The target is an archaeal acyltransferase.

Target sequence: MNRVSKEYNDFCIIVGKPKIADNVWIGYFTLLDGSGGLIVEENVSISSGAQIITHSTHVRTVRESKFINGRKNDKDVLHAPVKIERGCFIGSNAVVLMGVTIGHHSIIGAGTVVTKDVPPYSMVTGVPGKVTGSSKKFLKNDSKD

Starting minibinder: GGKKMDFSGMSPNEQMVAALKVELEELEKMKKKSDEPEWVQVLINFVAAELAAYQARVAAENQ

Predicted starting complex, target first:
Amino acid sequence: MNRVSKEYNDFCIIVGKPKIADNVWIGYFTLLDGSGGLIVEENVSISSGAQIITHSTHVRTVRESKFINGRKNDKDVLHAPVKIERGCFIGSNAVVLMGVTIGHHSIIGAGTVVTKDVPPYSMVTGVPGKVTGSSKKFLKNDSKD
Amino acid sequence: GGKKMDFSGMSPNEQMVAALKVELEELEKMKKKSDEPEWVQVLINFVAAELAAYQARVAAENQ
């Protein structure tokens, strides 16, 4: 069965039923995997090419066990939820792995692979993603933090 | 509008340029609805920077 992103655009793949708040941008060429649970809060922008992952079939693949006795093997499919808190930016072609919470007002740089929880107001870059600074510094000339 | 883009005939970098231009337009709309418009402007600035990077990649493909 095809995954259709009728609510957002024709180039966003949505799996399962993620809970996406109002005033959110979901870019093109994206994957929003809600099969393990996905919450996207308000004022979040998910840029084109980003992938939010809440399941993995790597165990099933390595075991060569996609089918057991003609039945699809769901036991070896891992699930863990993702939460993207309010005001976050997920940069183009970034990947957020299963089980991650991205704290509010955080900026995930383009191409980053986020493998661990991100504190609020973080700037995260790289593979694996690392906190490289505070996102507060990008507010206009306000250096109070 | 932005929901029905036609990416036919574009390289992957050209596709990203087109997509990021739409994202900028949509973030301006998000800013108008947001209770934190200064913060949404920070997000707009990041998209503009990504767009510039992809535009440079497209220019390099033509050389």

Every structure and every statement about binding here comes from computed prediction, not from measurement.

## Round 1: M16F

What does M16F, in the binder's first helix, do to the starting design?

Prediction: Computed binding goes down. M16 rests against target F29 and S48, and with phenylalanine the model cannot place the binder reliably. A rigid ring may fit poorly where a flexible chain lay.

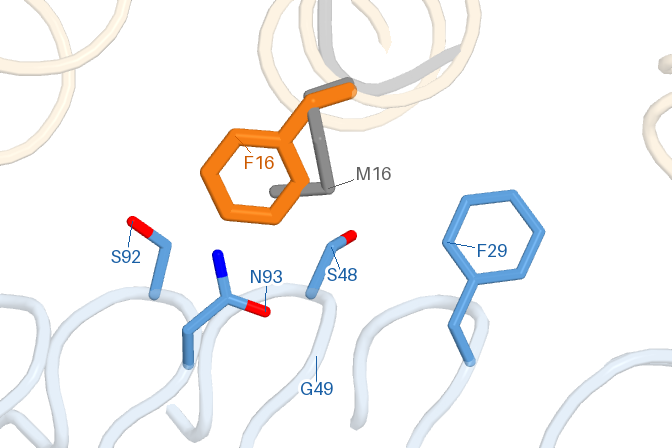
M16F near target F29 and S48, overlaid on the earlier pose, with the old side chain gray, the new one orange and target residues blue. Dashes in these pictures mark polar contacts in a single prediction; the text follows the consensus of the predictions, so the two can differ.

## Round 2: E23M, E26W, V42K

How does the binder fare with E23M and E26W in helix 1, plus V42K in helix 2?

Prediction: Computed binding drops sharply, leaving no dependable pose. E23 hydrogen-bonds to target S45 and S47, which methionine cannot do in the same way. E26 lies against target W25, and V42 meets the hydrophobic target pair F138 and L139, an unlikely home for a charge. Any of these changes could be responsible.

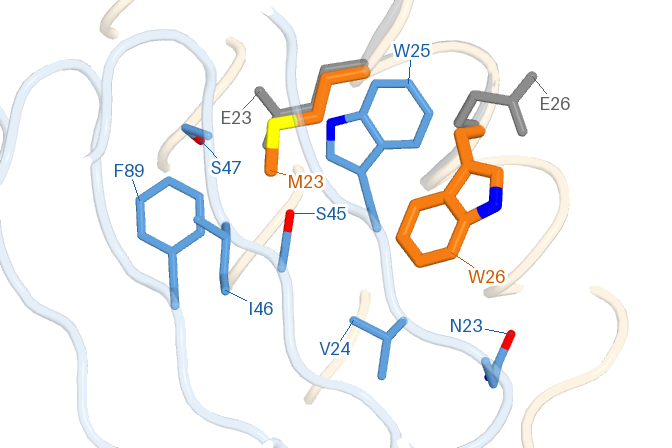
E23M and E26W near target W25, S45 and S47, overlaid on the earlier pose.

## Round 3: E23D

What if E23D shortens this acidic side chain?

Prediction: The change is predicted to be harmless, with no real gain. Aspartate trades hydrogen bonds with target S45 and S47 for bonds with target W25 and S48, including the S48 backbone. One polar network seems to substitute for the other. The starting design remains the incumbent.

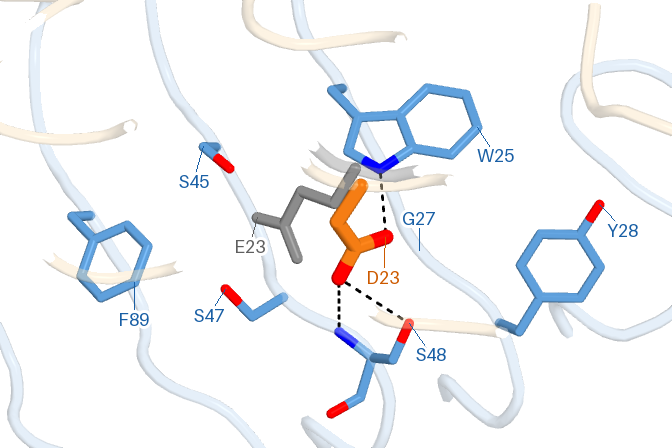
E23D with target W25, S45, S47 and S48.

## Round 4: F7H, L43R, V47F

What comes of combining F7H, in the opening loop, with L43R and V47F in helix 2?

Prediction: The set is predicted to be very harmful, and the binder's placement becomes uncertain. F7 sits among target F11, Y28 and F29, while L43 and V47 cover target F89. Adding polarity, charge and bulk could disrupt both aromatic patches, but the effects cannot be separated.

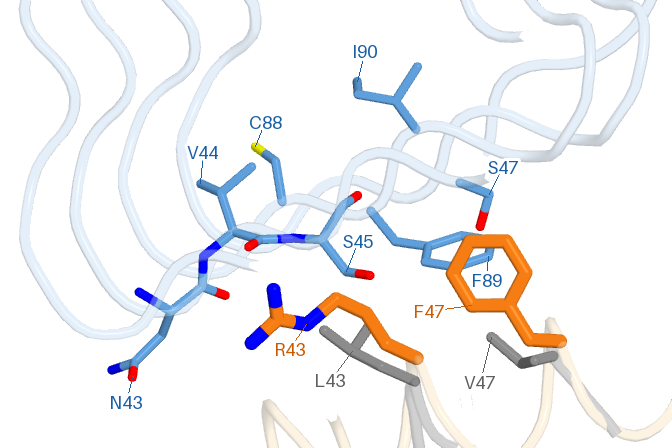
L43R and V47F near target S45 and F89, overlaid on the earlier pose.

## Round 5: M16V

How does a smaller side chain, M16V, compare with the incumbent?

Prediction: Computed binding falls steeply, and no trustworthy pose emerges. Valine is short, branched and less suited to a helix, so it may not reach target F29 and S48. Together with round 1, this suggests that methionine's shape matters as well as its hydrophobicity.

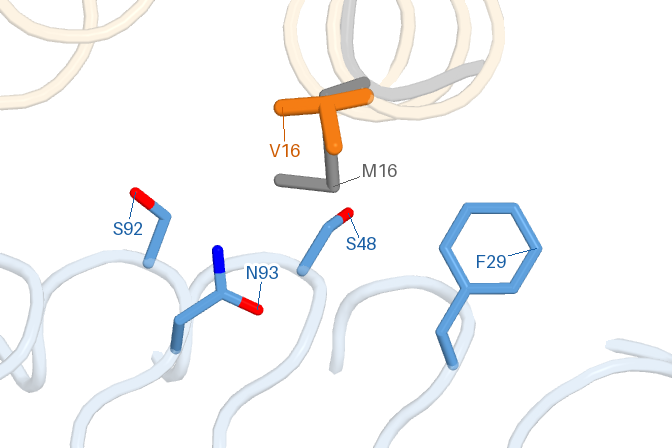
M16V near target F29 and S48, overlaid on the earlier pose.

## Round 6: F46Q

What happens when F46Q puts a polar side chain in helix 2?

Prediction: Computed binding goes up, and this design becomes the incumbent. F46 touches target F89, I107, M123 and F138, whereas glutamine keeps only F89 and I107. The contacts do not explain the gain, though it suggests that a ring is not essential here.

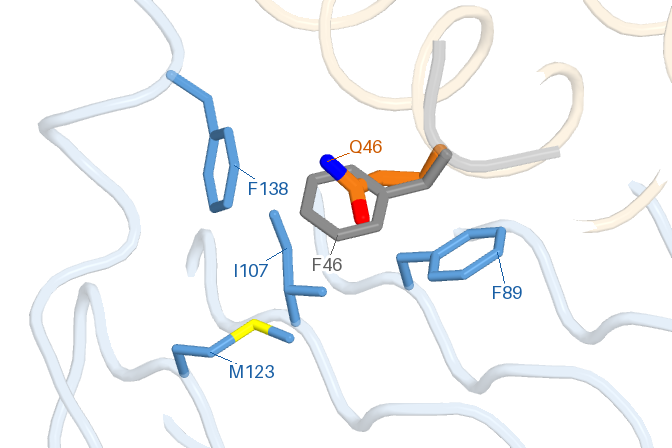
F46Q with target F89, I107, M123 and F138.

## Round 7: M5R

What does M5R, in the opening loop, do to the incumbent carrying Q46?

Prediction: It is predicted to do great harm, and the complex can no longer be modelled with confidence. M5 lies against the ring of target Y28. Arginine can stack on aromatic rings, but its charged tip seems a poor replacement for methionine in this spot.

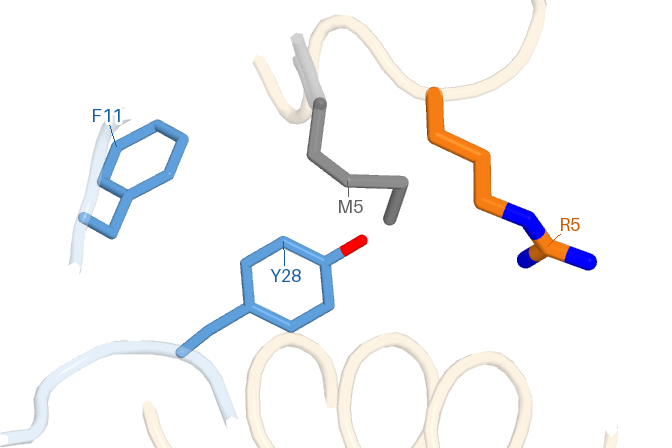
M5R near target F11 and Y28, overlaid on the earlier pose.

## Round 8: E23D

How does E23D behave alongside Q46?

Prediction: Computed binding holds steady. Aspartate again bonds to target W25 and S48 in place of S45 and S47. Binder A19 picks up target F29, and binder L27 settles against target W25 and S45, without a clear benefit. The incumbent keeps E23.

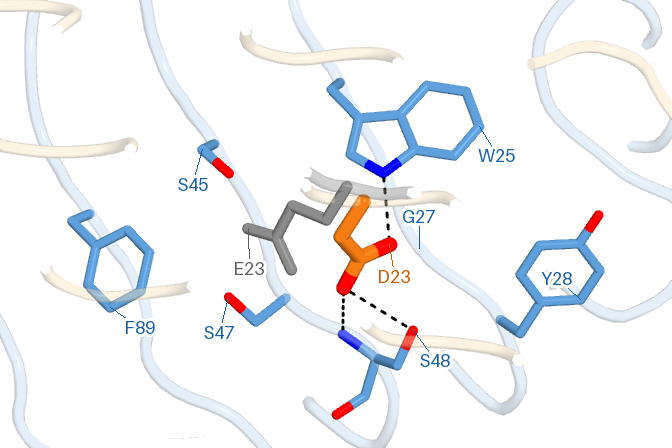
E23D with target W25, S45, S47 and S48.

## Round 9: F7N

What is the effect of F7N in the binder's opening loop?

Prediction: Computed binding goes down a long way, with no reliable pose. A small polar amide probably cannot replace the ring nestled among target F11, Y28 and F29. Unlike round 4, this round isolates position 7 and shows its importance in the model.

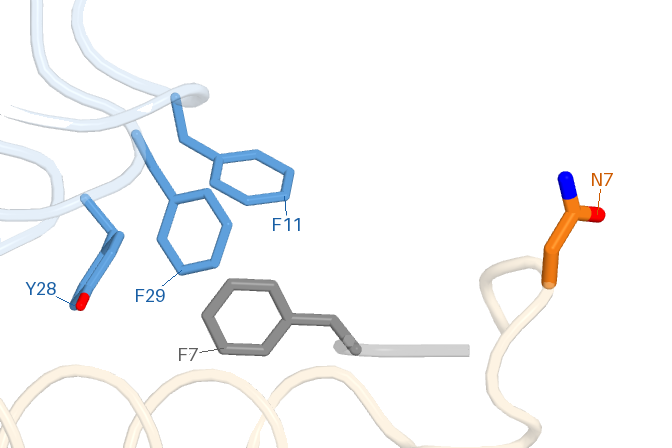
F7N near target F11, Y28 and F29, overlaid on the earlier pose.

## Round 10: K4R

Does swapping one positive residue for another, K4R, matter?

Prediction: The swap is predicted to be neutral and is not kept. K4 only grazes target D10, and arginine finds no lasting partner. Binder K3 gains a backbone hydrogen bond to target Y28, but position 4 itself appears peripheral.

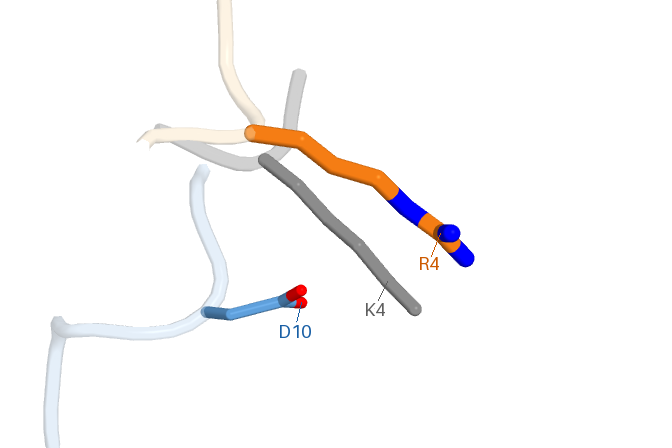
K4R beside target D10.

## Round 11: E50N

Where does E50N, in helix 2, leave the design?

Prediction: Computed binding is much lower, and the pose is in doubt. E50 leans on target F89 and hydrogen-bonds to both the side chain and backbone of target S92. Asparagine is shorter and uncharged, so it may lack the reach or acceptor strength for those bonds.

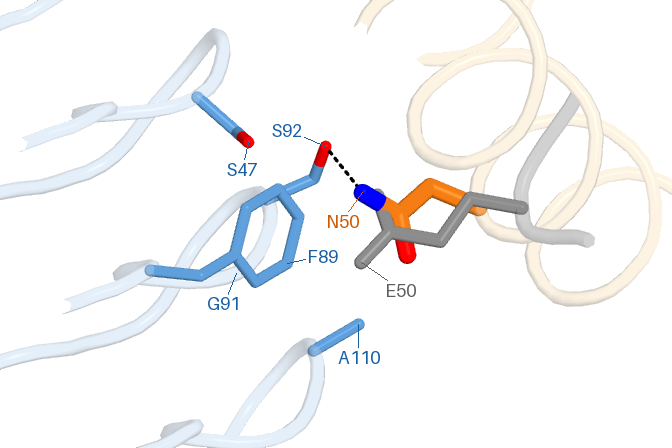
E50N with target F89, G91 and S92.

## Round 12: K4Y, E38Y, W39E

What follows from K4Y in the loop, with E38Y and W39E in helix 2?

Prediction: The trio is predicted to be severely harmful, and no convincing complex forms. K4 and E38 have little or no contact with the target. W39, however, hydrogen-bonds to the backbone of target G87 and fits against H105, I107, S135 and L139. Losing that large ring is the likeliest cause, although it is not tested alone.

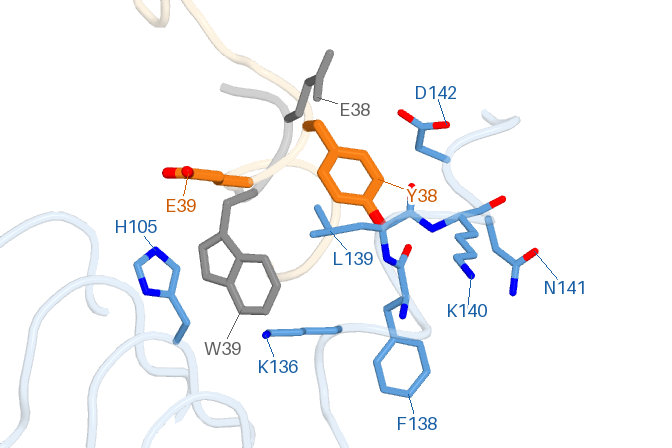
W39E and E38Y near target H105, F138 and L139, overlaid on the earlier pose.

## Round 13: G1S, M16W, Q46M

How do G1S at the binder's tip, M16W in helix 1 and Q46M in helix 2 work together?

Prediction: Computed binding goes down heavily. S1 only brushes target E7 and Y8, and M46 keeps the partners of Q46. W16 retains target S48 but leaves F29 for S92 and N93. Binder Q15 also loses target F29, and binder E50 loses target F89 and its bond to the S92 backbone. The bulky tryptophan is a plausible culprit given the earlier results at position 16, but it is not isolated.

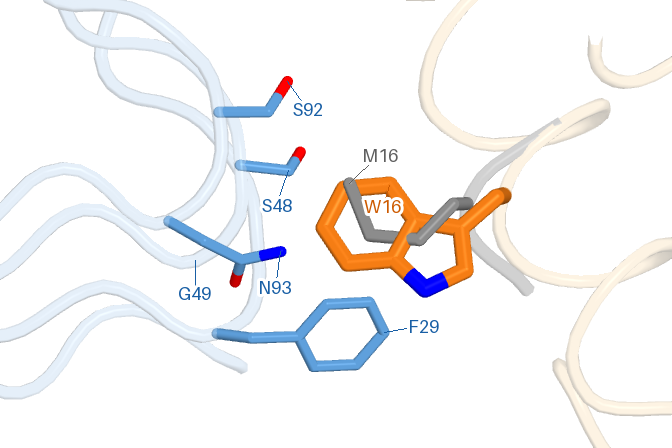
M16W with target F29, S48, S92 and N93.

## Round 14: L43M

What does L43M, in helix 2, bring?

Prediction: Computed binding is essentially unchanged, so the incumbent stays. Methionine keeps leucine's contact with target F89 and adds G87, while binder S34 loses its hydrogen bond to target N43. The site seems to tolerate another hydrophobic shape.

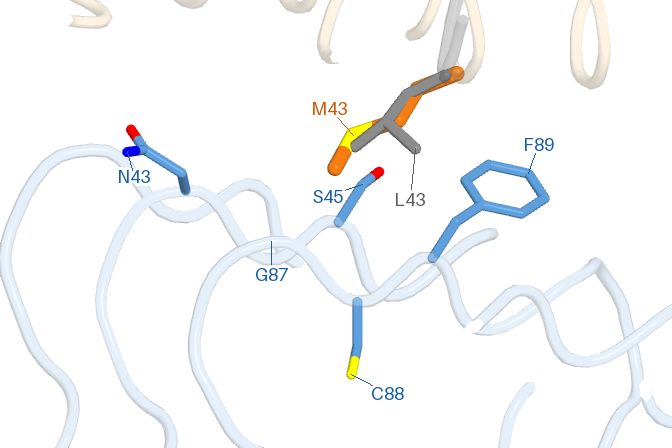
L43M with target N43, G87 and F89.

## Round 15: A19T

How does the design respond to A19T in helix 1?

Prediction: The change is predicted to be highly harmful, leaving the binder without a credible placement. A19 sits against target Y28. Threonine's branched side chain may crowd this close approach, and it also favors a helix less than alanine does.

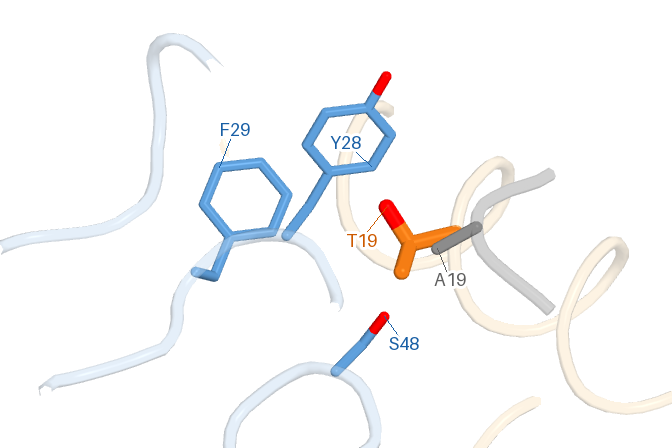
A19T near target Y28, F29 and S48, overlaid on the earlier pose.

## Round 16: E23D, L43F, Q46F

What if E23D and L43F are joined by Q46F, which restores the original residue?

Prediction: The combination is predicted to be helpful, and all three changes enter the incumbent. D23 bonds to target W25 and S48 as before. F43 extends leucine's contact with target F89 to S45, G87 and C88, and F46 regains target M123 and F138.

E23D alone is neutral, and F46 does worse than Q46 in round 6, so the broader packing of F43 is a reasonable explanation. The changes may also depend on one another, and none can be credited alone.

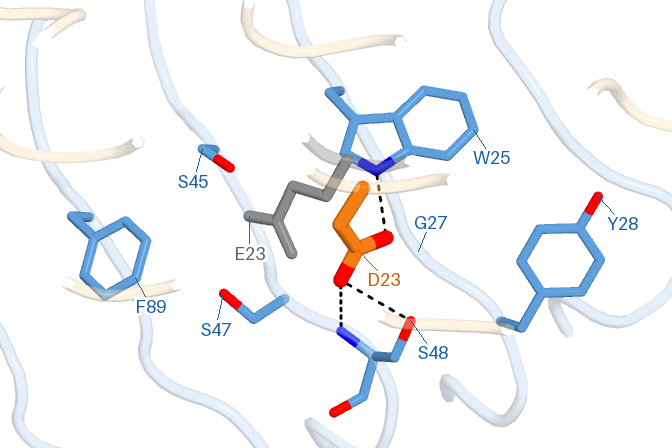
E23D with target W25, S45, S47 and S48.

## Round 17: L27N

What does L27N, in helix 1, do to this incumbent?

Prediction: Computed binding rises, and the change is kept. L27 makes only glancing contact with target S45, whereas asparagine hydrogen-bonds to it. This plausibly gives the serine back a polar partner, which it lost when binder E23 became aspartate.

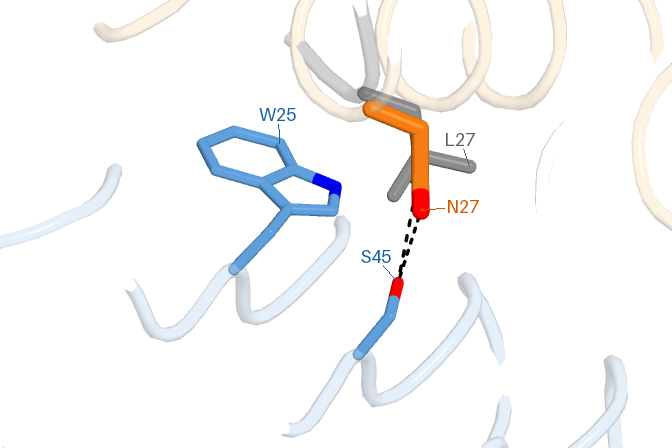
L27N with target W25 and S45.

## What the target wants

The best design comes from round 17 and differs from the start by E23D, L27N and L43F. Its predicted binding is far better than the starting design's, and its interface is modelled with confidence.

Final minibinder: GGKKMDFSGMSPNEQMVAALKVDLEENEKMKKKSDEPEWVQVFINFVAAELAAYQARVAAENQ

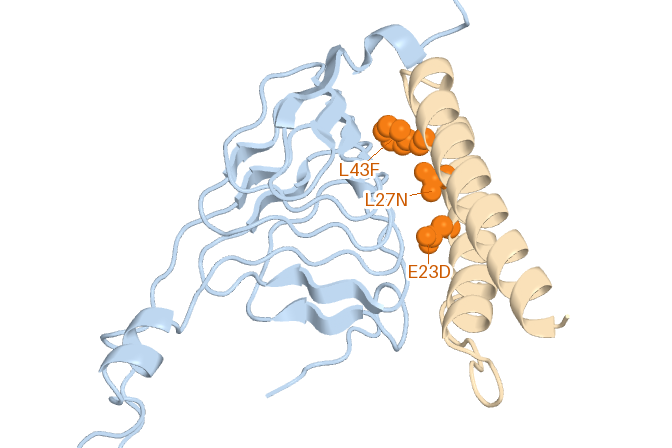
The final complex, with the target pale blue, the binder pale orange and the side chains that differ from the start as orange spheres.

Against target F11, Y28 and F29, the predictions favor close hydrophobic packing from the binder: methionine at 5, an aromatic ring at 7, a flexible methionine at 16 and a small alanine at 19.

Around target W25 and the nearby serines, they favor well-placed hydrogen bonds. Either acidic residue serves at binder position 23, and with aspartate there, asparagine at 27 does better than leucine. Binder E50 supplies the bonds to target S92.

On the face formed by target F89, I107 and F138, the best design uses W39, V42, F43, F46 and V47, although glutamine at 46 is favored when 43 is leucine and 23 is glutamate. Binder D35 and E36 form salt bridges with target R86, but their contribution is untested.

The predictions argue against arginine at 5, a small polar residue at 7, phenylalanine or valine at 16, threonine at 19 and asparagine at 50. Putting charges at 39, 42 or 43 also looks risky, though that evidence comes only from combined changes.